# Shaping a minibinder against a Nocardiaceae phage tail protein

Target, a phage tail protein from Nocardiaceae (possibly a single domain of it): MSTPGWPLKYTMDVDGAPFEVRARYAVRGPLGNAYPAGVADLEIDIEGLRDAQALTVLGRRILADHPACRRVVLPVAAGDLVAIGHAEDAGFRYVVDVDVRGELSQITELSLMVLEPGWVTEIGRSQR

Starting minibinder, 63 residues: QFKNDFYTFRLGGKKMTLTSKQAKKIMDELVKQGYLKEEYEDLDDMMFDAIKVIAEMFRELVQ

Computed backbone of the complex, before any changes:
């Protein structure tokens, strides 16, 4: 499978300058065979966005624009604690590591950072 | 019905591979024990929630 495109784009203002984030349905990208991807799951590529507050706003906007989406998925390199911490600061939660096969058949180990809407999170949480 | 014949993920750095039959048995047990709801329209959504539960339980046990 060739690398699929990124048909969804989100532009936001970060420190007075426009910043663009890309998204695609996970089933249409390389994650689609790496985890049990729902048909409405959205993978995002934040490409250097280091503002956790901006990432929070983006995640919530994506969920609002896509009411059927159960998961906004931000894959990061496994063991990249800075990227993991950045995603956690923005409200994503670490779920699990997966292996993804790339264009040259190489295996990349990724940590799936996932943002779920309240209606999914409330159901998945039984008590504490 | 499941999208894949196998489900692979990592817990504590170790690779876990489940056939769809094994995954079904695990999901049925999680439902029986009250950790997973029974009613899903898509079994891939159910399996993702099962993986989330298993990973959370694993991290709590190995703290």
């Amino acid at each position: 499978m060739s690398t699929p495109g990124w048909p969804l784009k989100y532009t936001m203002d970060v420190d007075g300058a426009p910043f663009e984030v890309r998204a695609r349905y996970a089933v249409r990208g390389p994650l689609g065979n790496a985890y049990p991807a729902g048909v409405a799951d959205l993978e995002i590529d934040i490409e250097g966005l280091r503002d956790a507050q901006a990432l929070t706003v983006l995640g919530r906007r994506i969920l609002a624009d896509h009411p059927a989406c159960r998961r906004v998925v931000l894959p990061v390199a496994a063991g990249d604690l800075v990227a993991i911490g950045h995603a956690e600061d923005a409200g994503f939660r670490y779920v699990v590591d997966v292996d993804v096969r790339g264009e040259l058949s190489q295996i990349t180990e990724l940590s799936l950072m996932v943002l779920e809407p309240g209606w999914v999170t409330e159901i998945g949480r039984s008590q504490r | 019905q499941f999208k894949n014949d196998f489900y692979t993920f990592r817990l504590g750095g170790k690779k876990m591979t489940l056939t769809s039959k094994q995954a079904k048995k695990i999901m049925d047990e999680l439902v029986k024990q009250g950790y997973l709801k029974e009613e899903y329209e898509d079994l891939d959504d159910m399996m993702f929630d099962a993986i989330k539960v298993i990973a959370e339980m694993f991290r709590e046990l190995v703290q």

The site combined an exposed proline, Pro36, a valine-rich strand running through Val95 and Val96, and charged residues including Arg70, Arg71 and Asp97, all on the target. The binder met it mainly with its first strand and second helix. The structures and binding effects here are plausible, but they were computed and never measured.

Each variant was compared with the parent sequence, meaning the best design up to that point. Residues belong to the binder unless assigned to the target.

## The two ends of helix 2

The first variant combined Y40W, in a loop, with D45W, in helix 2. Predicted affinity was much lower, and the complex could not be modelled reliably. Tyr40 had only grazed the target's Arg70, whereas Asp45 had formed salt bridges with target Arg70 and Arg71. A bulky, neutral indole cannot replace that charge pairing, which may explain the loss.

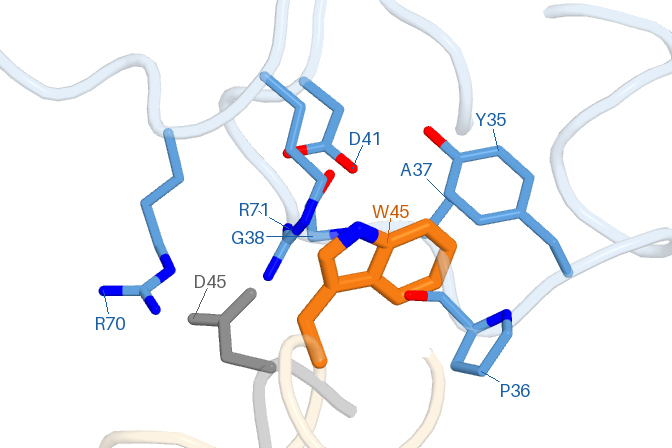
D45W overlaid on the parent's pose near target Asp41, Arg70 and Arg71, with the old side chain gray, the new one orange and target residues blue. Dashes in these pictures mark polar contacts in a single prediction; the text follows the consensus of the predictions, so the two can differ.

D45Q, I51A and R59K, all in helix 2, also gave far lower predicted affinity, with no dependable binding geometry. Glutamine removed the charge at 45, and alanine cut back a side chain that had rested on target Pro36 and Val96. Arg59 had lain against target Tyr94 and hydrogen-bonded to the backbone of target Val95. Any of the three could have mattered.

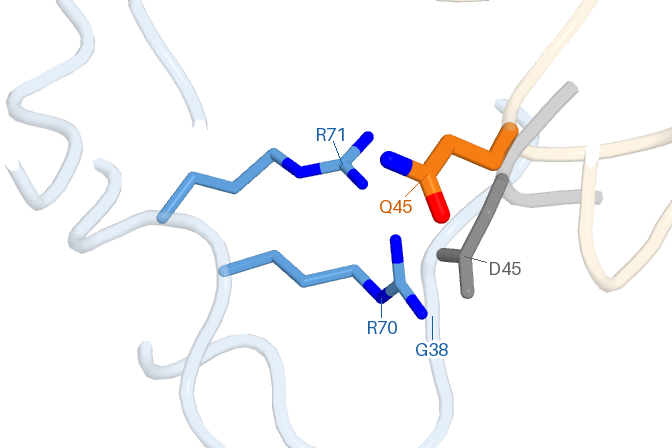
D45Q beside target Gly38, Arg70 and Arg71.

With T8I and L11I in strand 1, plus R59K, predicted affinity was lower. Both strand positions touched the target only lightly before and after. Lys59 kept neither of the arginine's contacts, suggesting that a positive charge alone did not replace the broad guanidinium group.

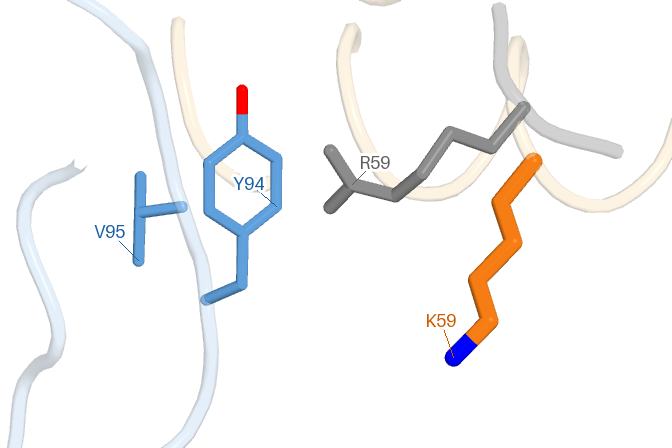
R59K near target Tyr94 and Val95.

Y7H in strand 1, paired with R59M, lowered predicted affinity sharply. Tyr7 had covered target Pro36, a typical pairing of an aromatic face with a proline ring. Neither His7 nor Met59 held a stable contact, and Arg10 stopped packing against target Glu109.

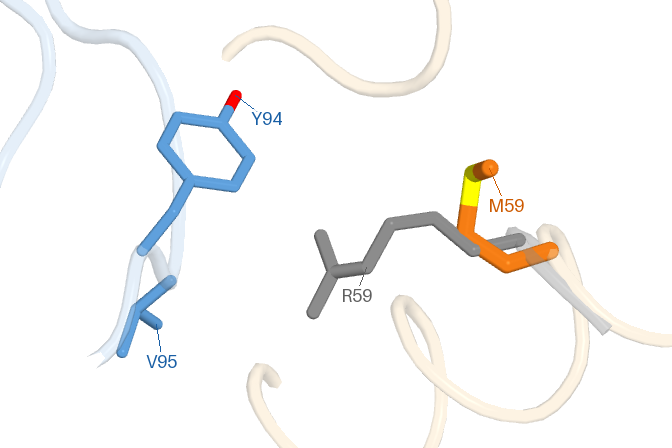
R59M near target Tyr94 and Val95.

V31I in helix 1 and M46Q in helix 2 left predicted affinity essentially unchanged, and the parent sequence was kept. Neither position engaged the target in either form. Arg59 picked up a hydrogen bond to the backbone of target Tyr94, without evident benefit.

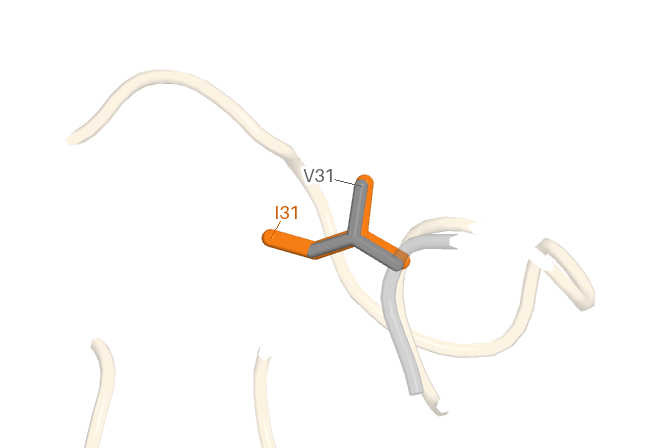
V31I, with no target residue close enough to draw.

## The hydrophobic center and its rim

Predicted affinity fell steeply with F9N in strand 1 and F48W in helix 2, and no convincing complex emerged. Phe9 had contacted target Val96, while Phe48 had nestled among target Tyr35, Arg71, Val95 and Val114. Asparagine may have been too polar for the valine, or tryptophan too large for the pocket.

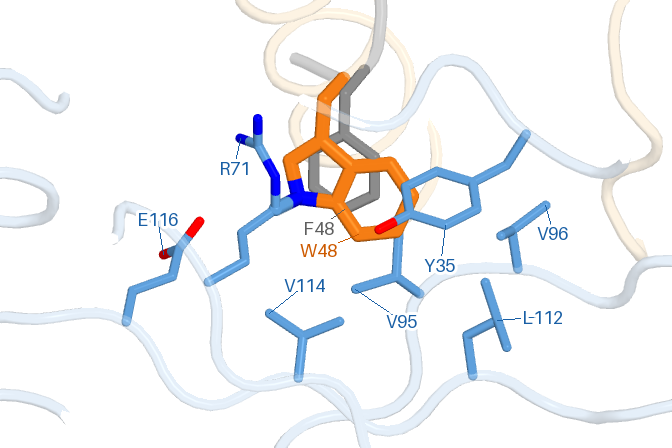
F48W among target Tyr35, Arg71, Val95 and Val114.

The loop mutation K37E came with D44L in helix 2. This variant had much lower predicted affinity and an uncertain placement. Lys37 had touched target Ile123 while sitting near the like-charged target Arg70, and Asp44 had rested on target Pro36. Reversing the lysine's charge should have eased repulsion, so the old contacts offered no clear explanation.

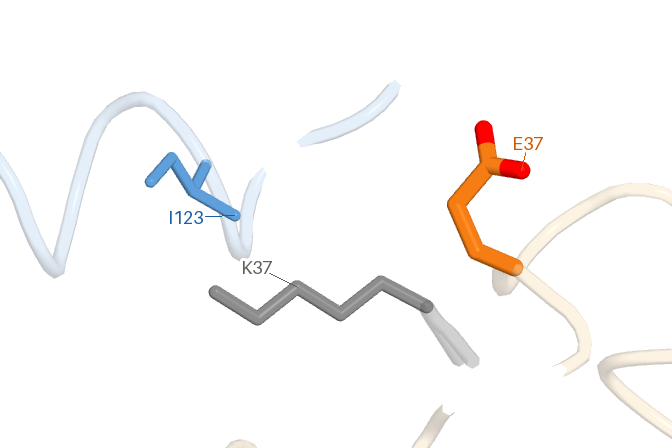
K37E overlaid on the parent's pose near target Ile123.

For T8F and D45M, predicted affinity was again far lower, with no trustworthy pose. Thr8 had merely brushed target Ala34 and Val98. Methionine could not reproduce the Asp45 salt bridges, the likelier problem, although a large ring at 8 might also have interfered.

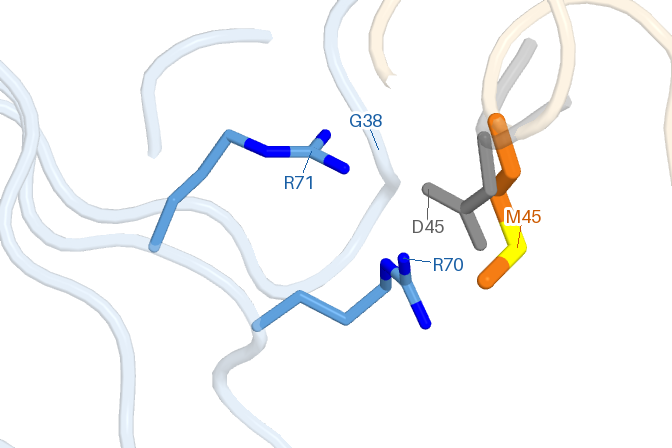
D45M beside target Gly38, Arg70 and Arg71.

K3F near the N-terminus, Y7F and I51L together yielded much lower predicted affinity. Phe3 lost the lysine's hydrogen bond to the backbone of target Gly32. Leu51 retained target Val96 but no longer reached target Pro36. Phe7 kept that proline and added target Tyr35, so the other two mutations looked more suspect.

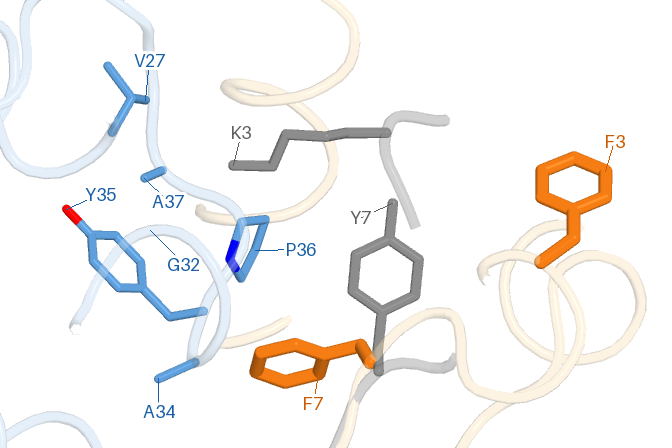
Y7F and K3F near target Gly32, Tyr35 and Pro36.

## The polar edges

The combination of K3R, K37E and K52Y had higher predicted affinity and became the parent sequence. Arg3 hydrogen-bonded to the backbone of both target Gly32 and Ala37. Glu37 lay against target Gly124, and the like-charge pairing with target Arg70 was gone.

In helix 2, Tyr52 gave up the lysine's salt bridge to target Glu116 but packed against target Val95, Glu116 and Arg125. Nearby, Asp49 gained a salt bridge to that arginine. No single mutation could be credited, though the result cast suspicion on D44L in the earlier K37E variant.

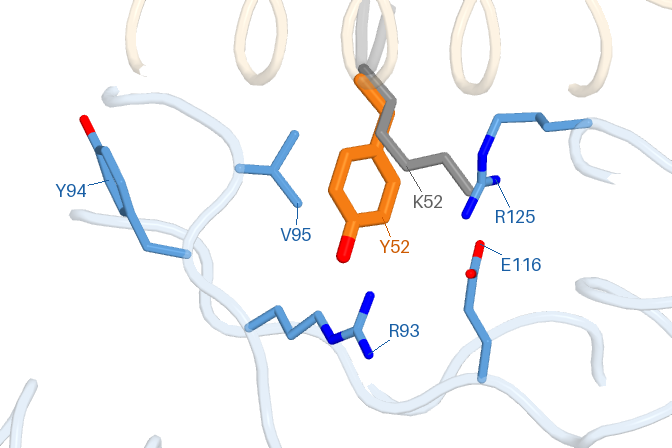
K52Y near target Val95, Glu116 and Arg125.

R10N in strand 1, together with Y40E, made predicted affinity much lower. Asn10 preserved the backbone hydrogen bond with target Asp97, but the salt bridges to target Asp99 and Glu109 gave way to a hydrogen bond with the latter. Glu40 made no lasting contact. Extra packing by Phe9 did not compensate, suggesting that this acidic patch favored a positive partner.

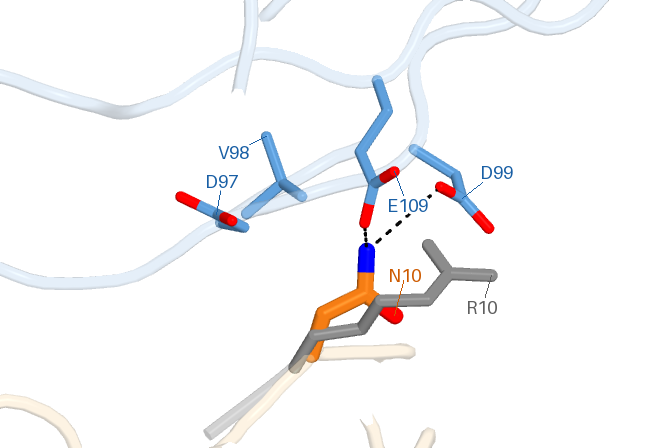
R10N beside target Asp97, Asp99 and Glu109.

Next came the loop mutation L36I with two reversions, E37K and Y52K. Predicted affinity stayed about level, so the parent sequence remained. Ile36 just reached target Gly124, Lys37 returned to target Ile123, and Lys52 restored its salt bridge with target Glu116. Asp49 and Val53 lost hold of target Arg125, while Ala55 gained target Val96. Evidently Glu37 and Tyr52 were dispensable here, hinting that the retained Arg3 had contributed to the earlier gain.

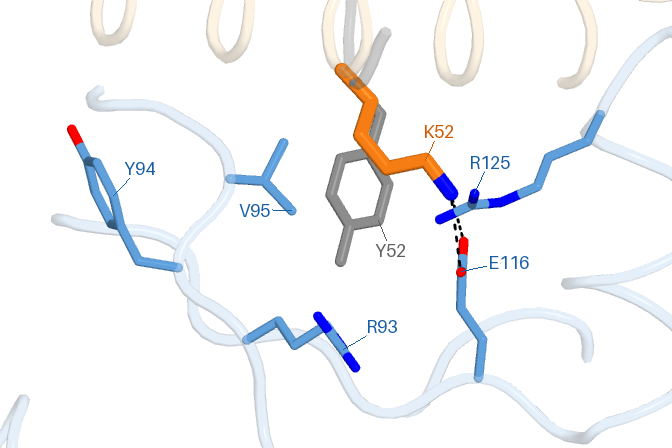
Y52K near target Val95, Glu116 and Arg125.

A large drop in predicted affinity followed R3Q, D49Q and R59A, and the binding mode was unresolved. Asp49 in helix 2 had paired with target Arg70, Arg71 and Arg125, which a neutral amide could not match. Both replaced arginines had also donated hydrogen bonds to the target backbone, so the blame could not be divided.

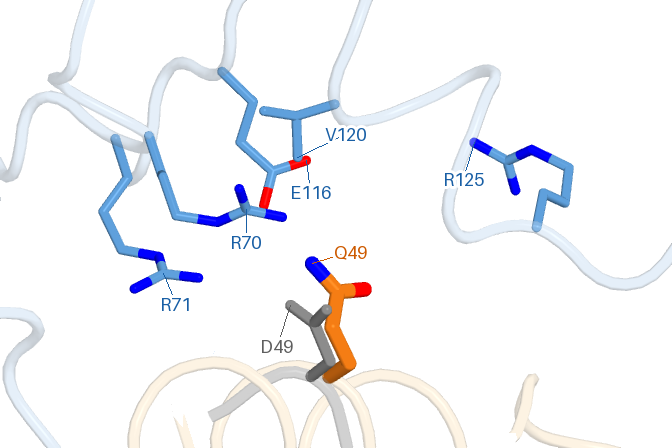
D49Q among target Arg70, Arg71 and Arg125.

R3L, Y40R and D45N likewise produced far lower predicted affinity and no credible complex. Leucine's side chain could not donate the hydrogen bonds of Arg3. Asn45 kept the aspartate's shape without its charge, and Arg40 added a positive charge where tyrosine had skimmed target Arg70. Both probably suited that basic patch poorly.

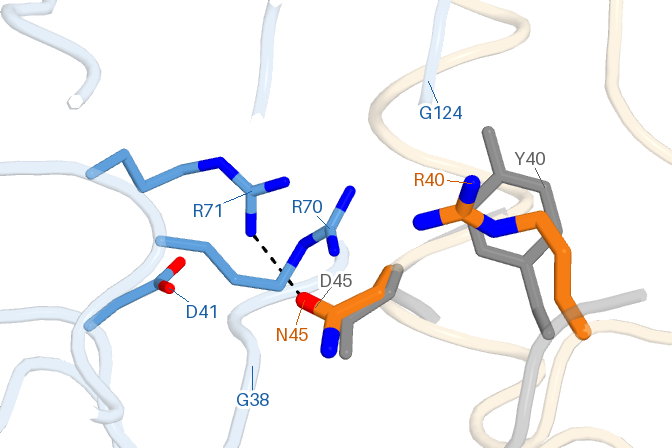
D45N and Y40R near target Asp41, Arg70 and Arg71.

When E37P and Y52K were joined by F58Y in helix 2, predicted affinity was much lower and the pose was in doubt. Glu37 had touched target Gly124, and Phe58 had made no consistent target contact. Since Lys52 had been tolerated before, proline may have distorted the loop, or the new hydroxyl at 58 may have disturbed the binder's own packing.

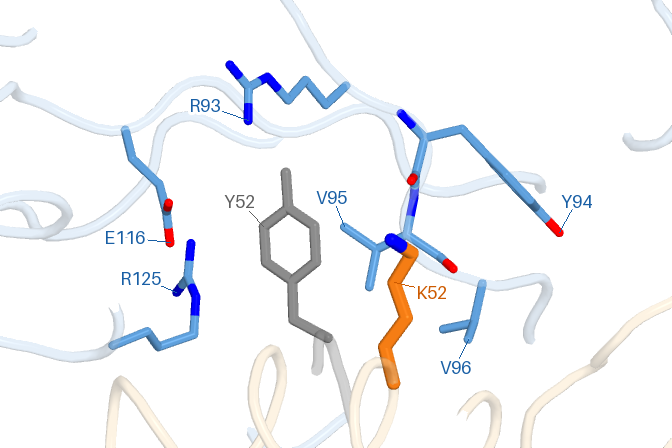
Y52K overlaid on the parent's pose near target Val95, Glu116 and Arg125.

## Around target Pro36 and Val96

R3K with F9V left predicted affinity far lower. Lys3 still hydrogen-bonded to the target backbone, now at Gly32 and Tyr35, and Val9 still touched target Val96. Lys15 in strand 2 gained a salt bridge to target Asp99, but Arg59 lost its packing on target Tyr94 and its bond to target Val95. Valine may have been too short to fill the space at 9, although the reversion at 3 could also have counted.

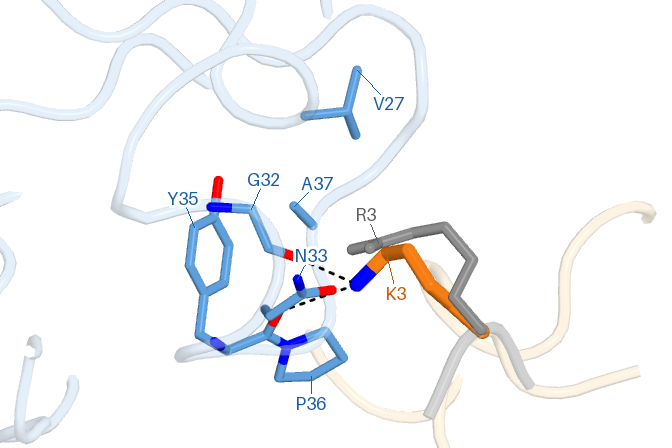
R3K near target Gly32, Tyr35 and Ala37.

E29I in helix 1, with D44E and M47F in helix 2, gave higher predicted affinity, and all three were carried forward. Position 29 stayed out of the interface. Glu44 and Phe47 contacted target Pro36 as their predecessors had, and the aromatic ring plausibly covered it better. Ala55 gained target Val95, while Arg59 shifted toward target Arg93 and lost its bond to target Val95. Arg3 also lost its bond to target Gly32, so neither bond appeared essential.

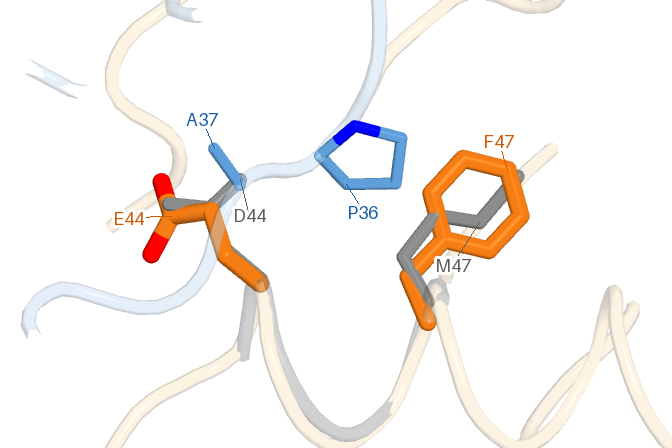
D44E and M47F beside target Pro36 and Ala37.

With F9L and E37A, predicted affinity was higher, making this variant the parent sequence. Leu9 kept the contact with target Val96, perhaps fitting more comfortably than phenylalanine while reaching farther than valine. Ala37 only skirted target Gly124 and Arg125. Arg10 traded its salt bridge with target Asp99 for one with target Asp97, and Lys15 took over target Asp99. The two mutations' contributions could not be separated.

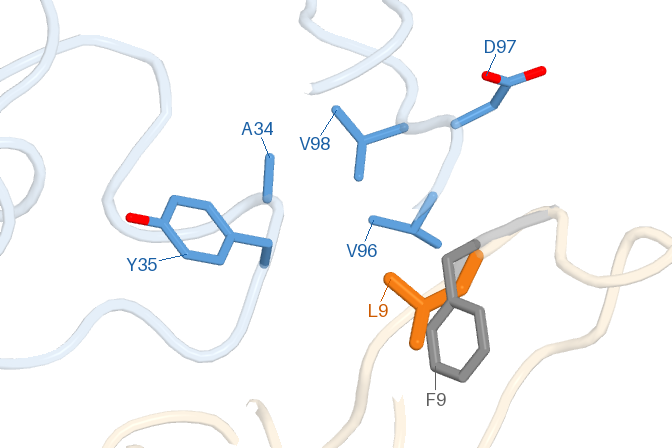
F9L near target Tyr35, Val96 and Val98.

## The whole interface

That variant was the best overall, with a confidently modelled interface and much higher predicted affinity than the starting design. It carried K3R, F9L, E29I, K37A, D44E, M47F and K52Y.

Final sequence: QFRNDFYTLRLGGKKMTLTSKQAKKIMDILVKQGYLAEEYEDLEDMFFDAIYVIAEMFRELVQ

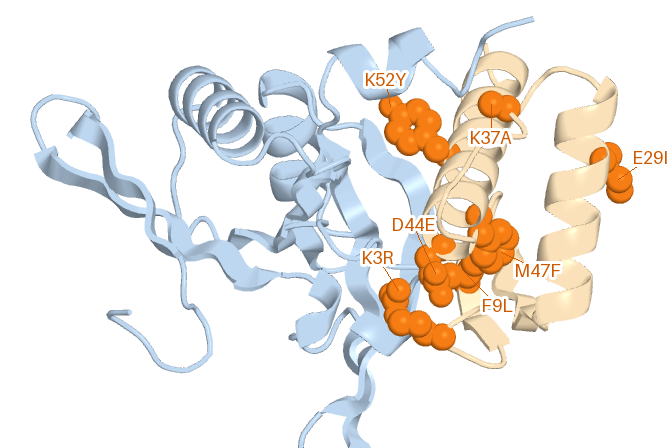
The final complex, with the target pale blue, the binder pale orange and side chains that differ from the start as orange spheres.

Because mutations came in groups, the preferences at individual positions are inferences. The predictions favored a snug hydrophobic center: Tyr7, Phe47 and Ile51 around target Pro36, Leu9 against target Val96, and Phe48 in the pocket by target Val95 and Val114.

Around that center, they favored complementary charge, with Asp45 and Asp49 facing the target's arginines and Arg10 facing its acidic patch. Arginines at 3 and 59 supplied hydrogen bonds to the target backbone. Position 52 accepted tyrosine or lysine, and position 37 accepted alanine, glutamate or lysine.

The predictions argued against neutralizing 10, 45 or 49 and against replacing either backbone-binding arginine. Small or polar residues at 9, tryptophan at 48, leucine at 44 and proline at 37 also appeared only in variants with much lower predicted affinity.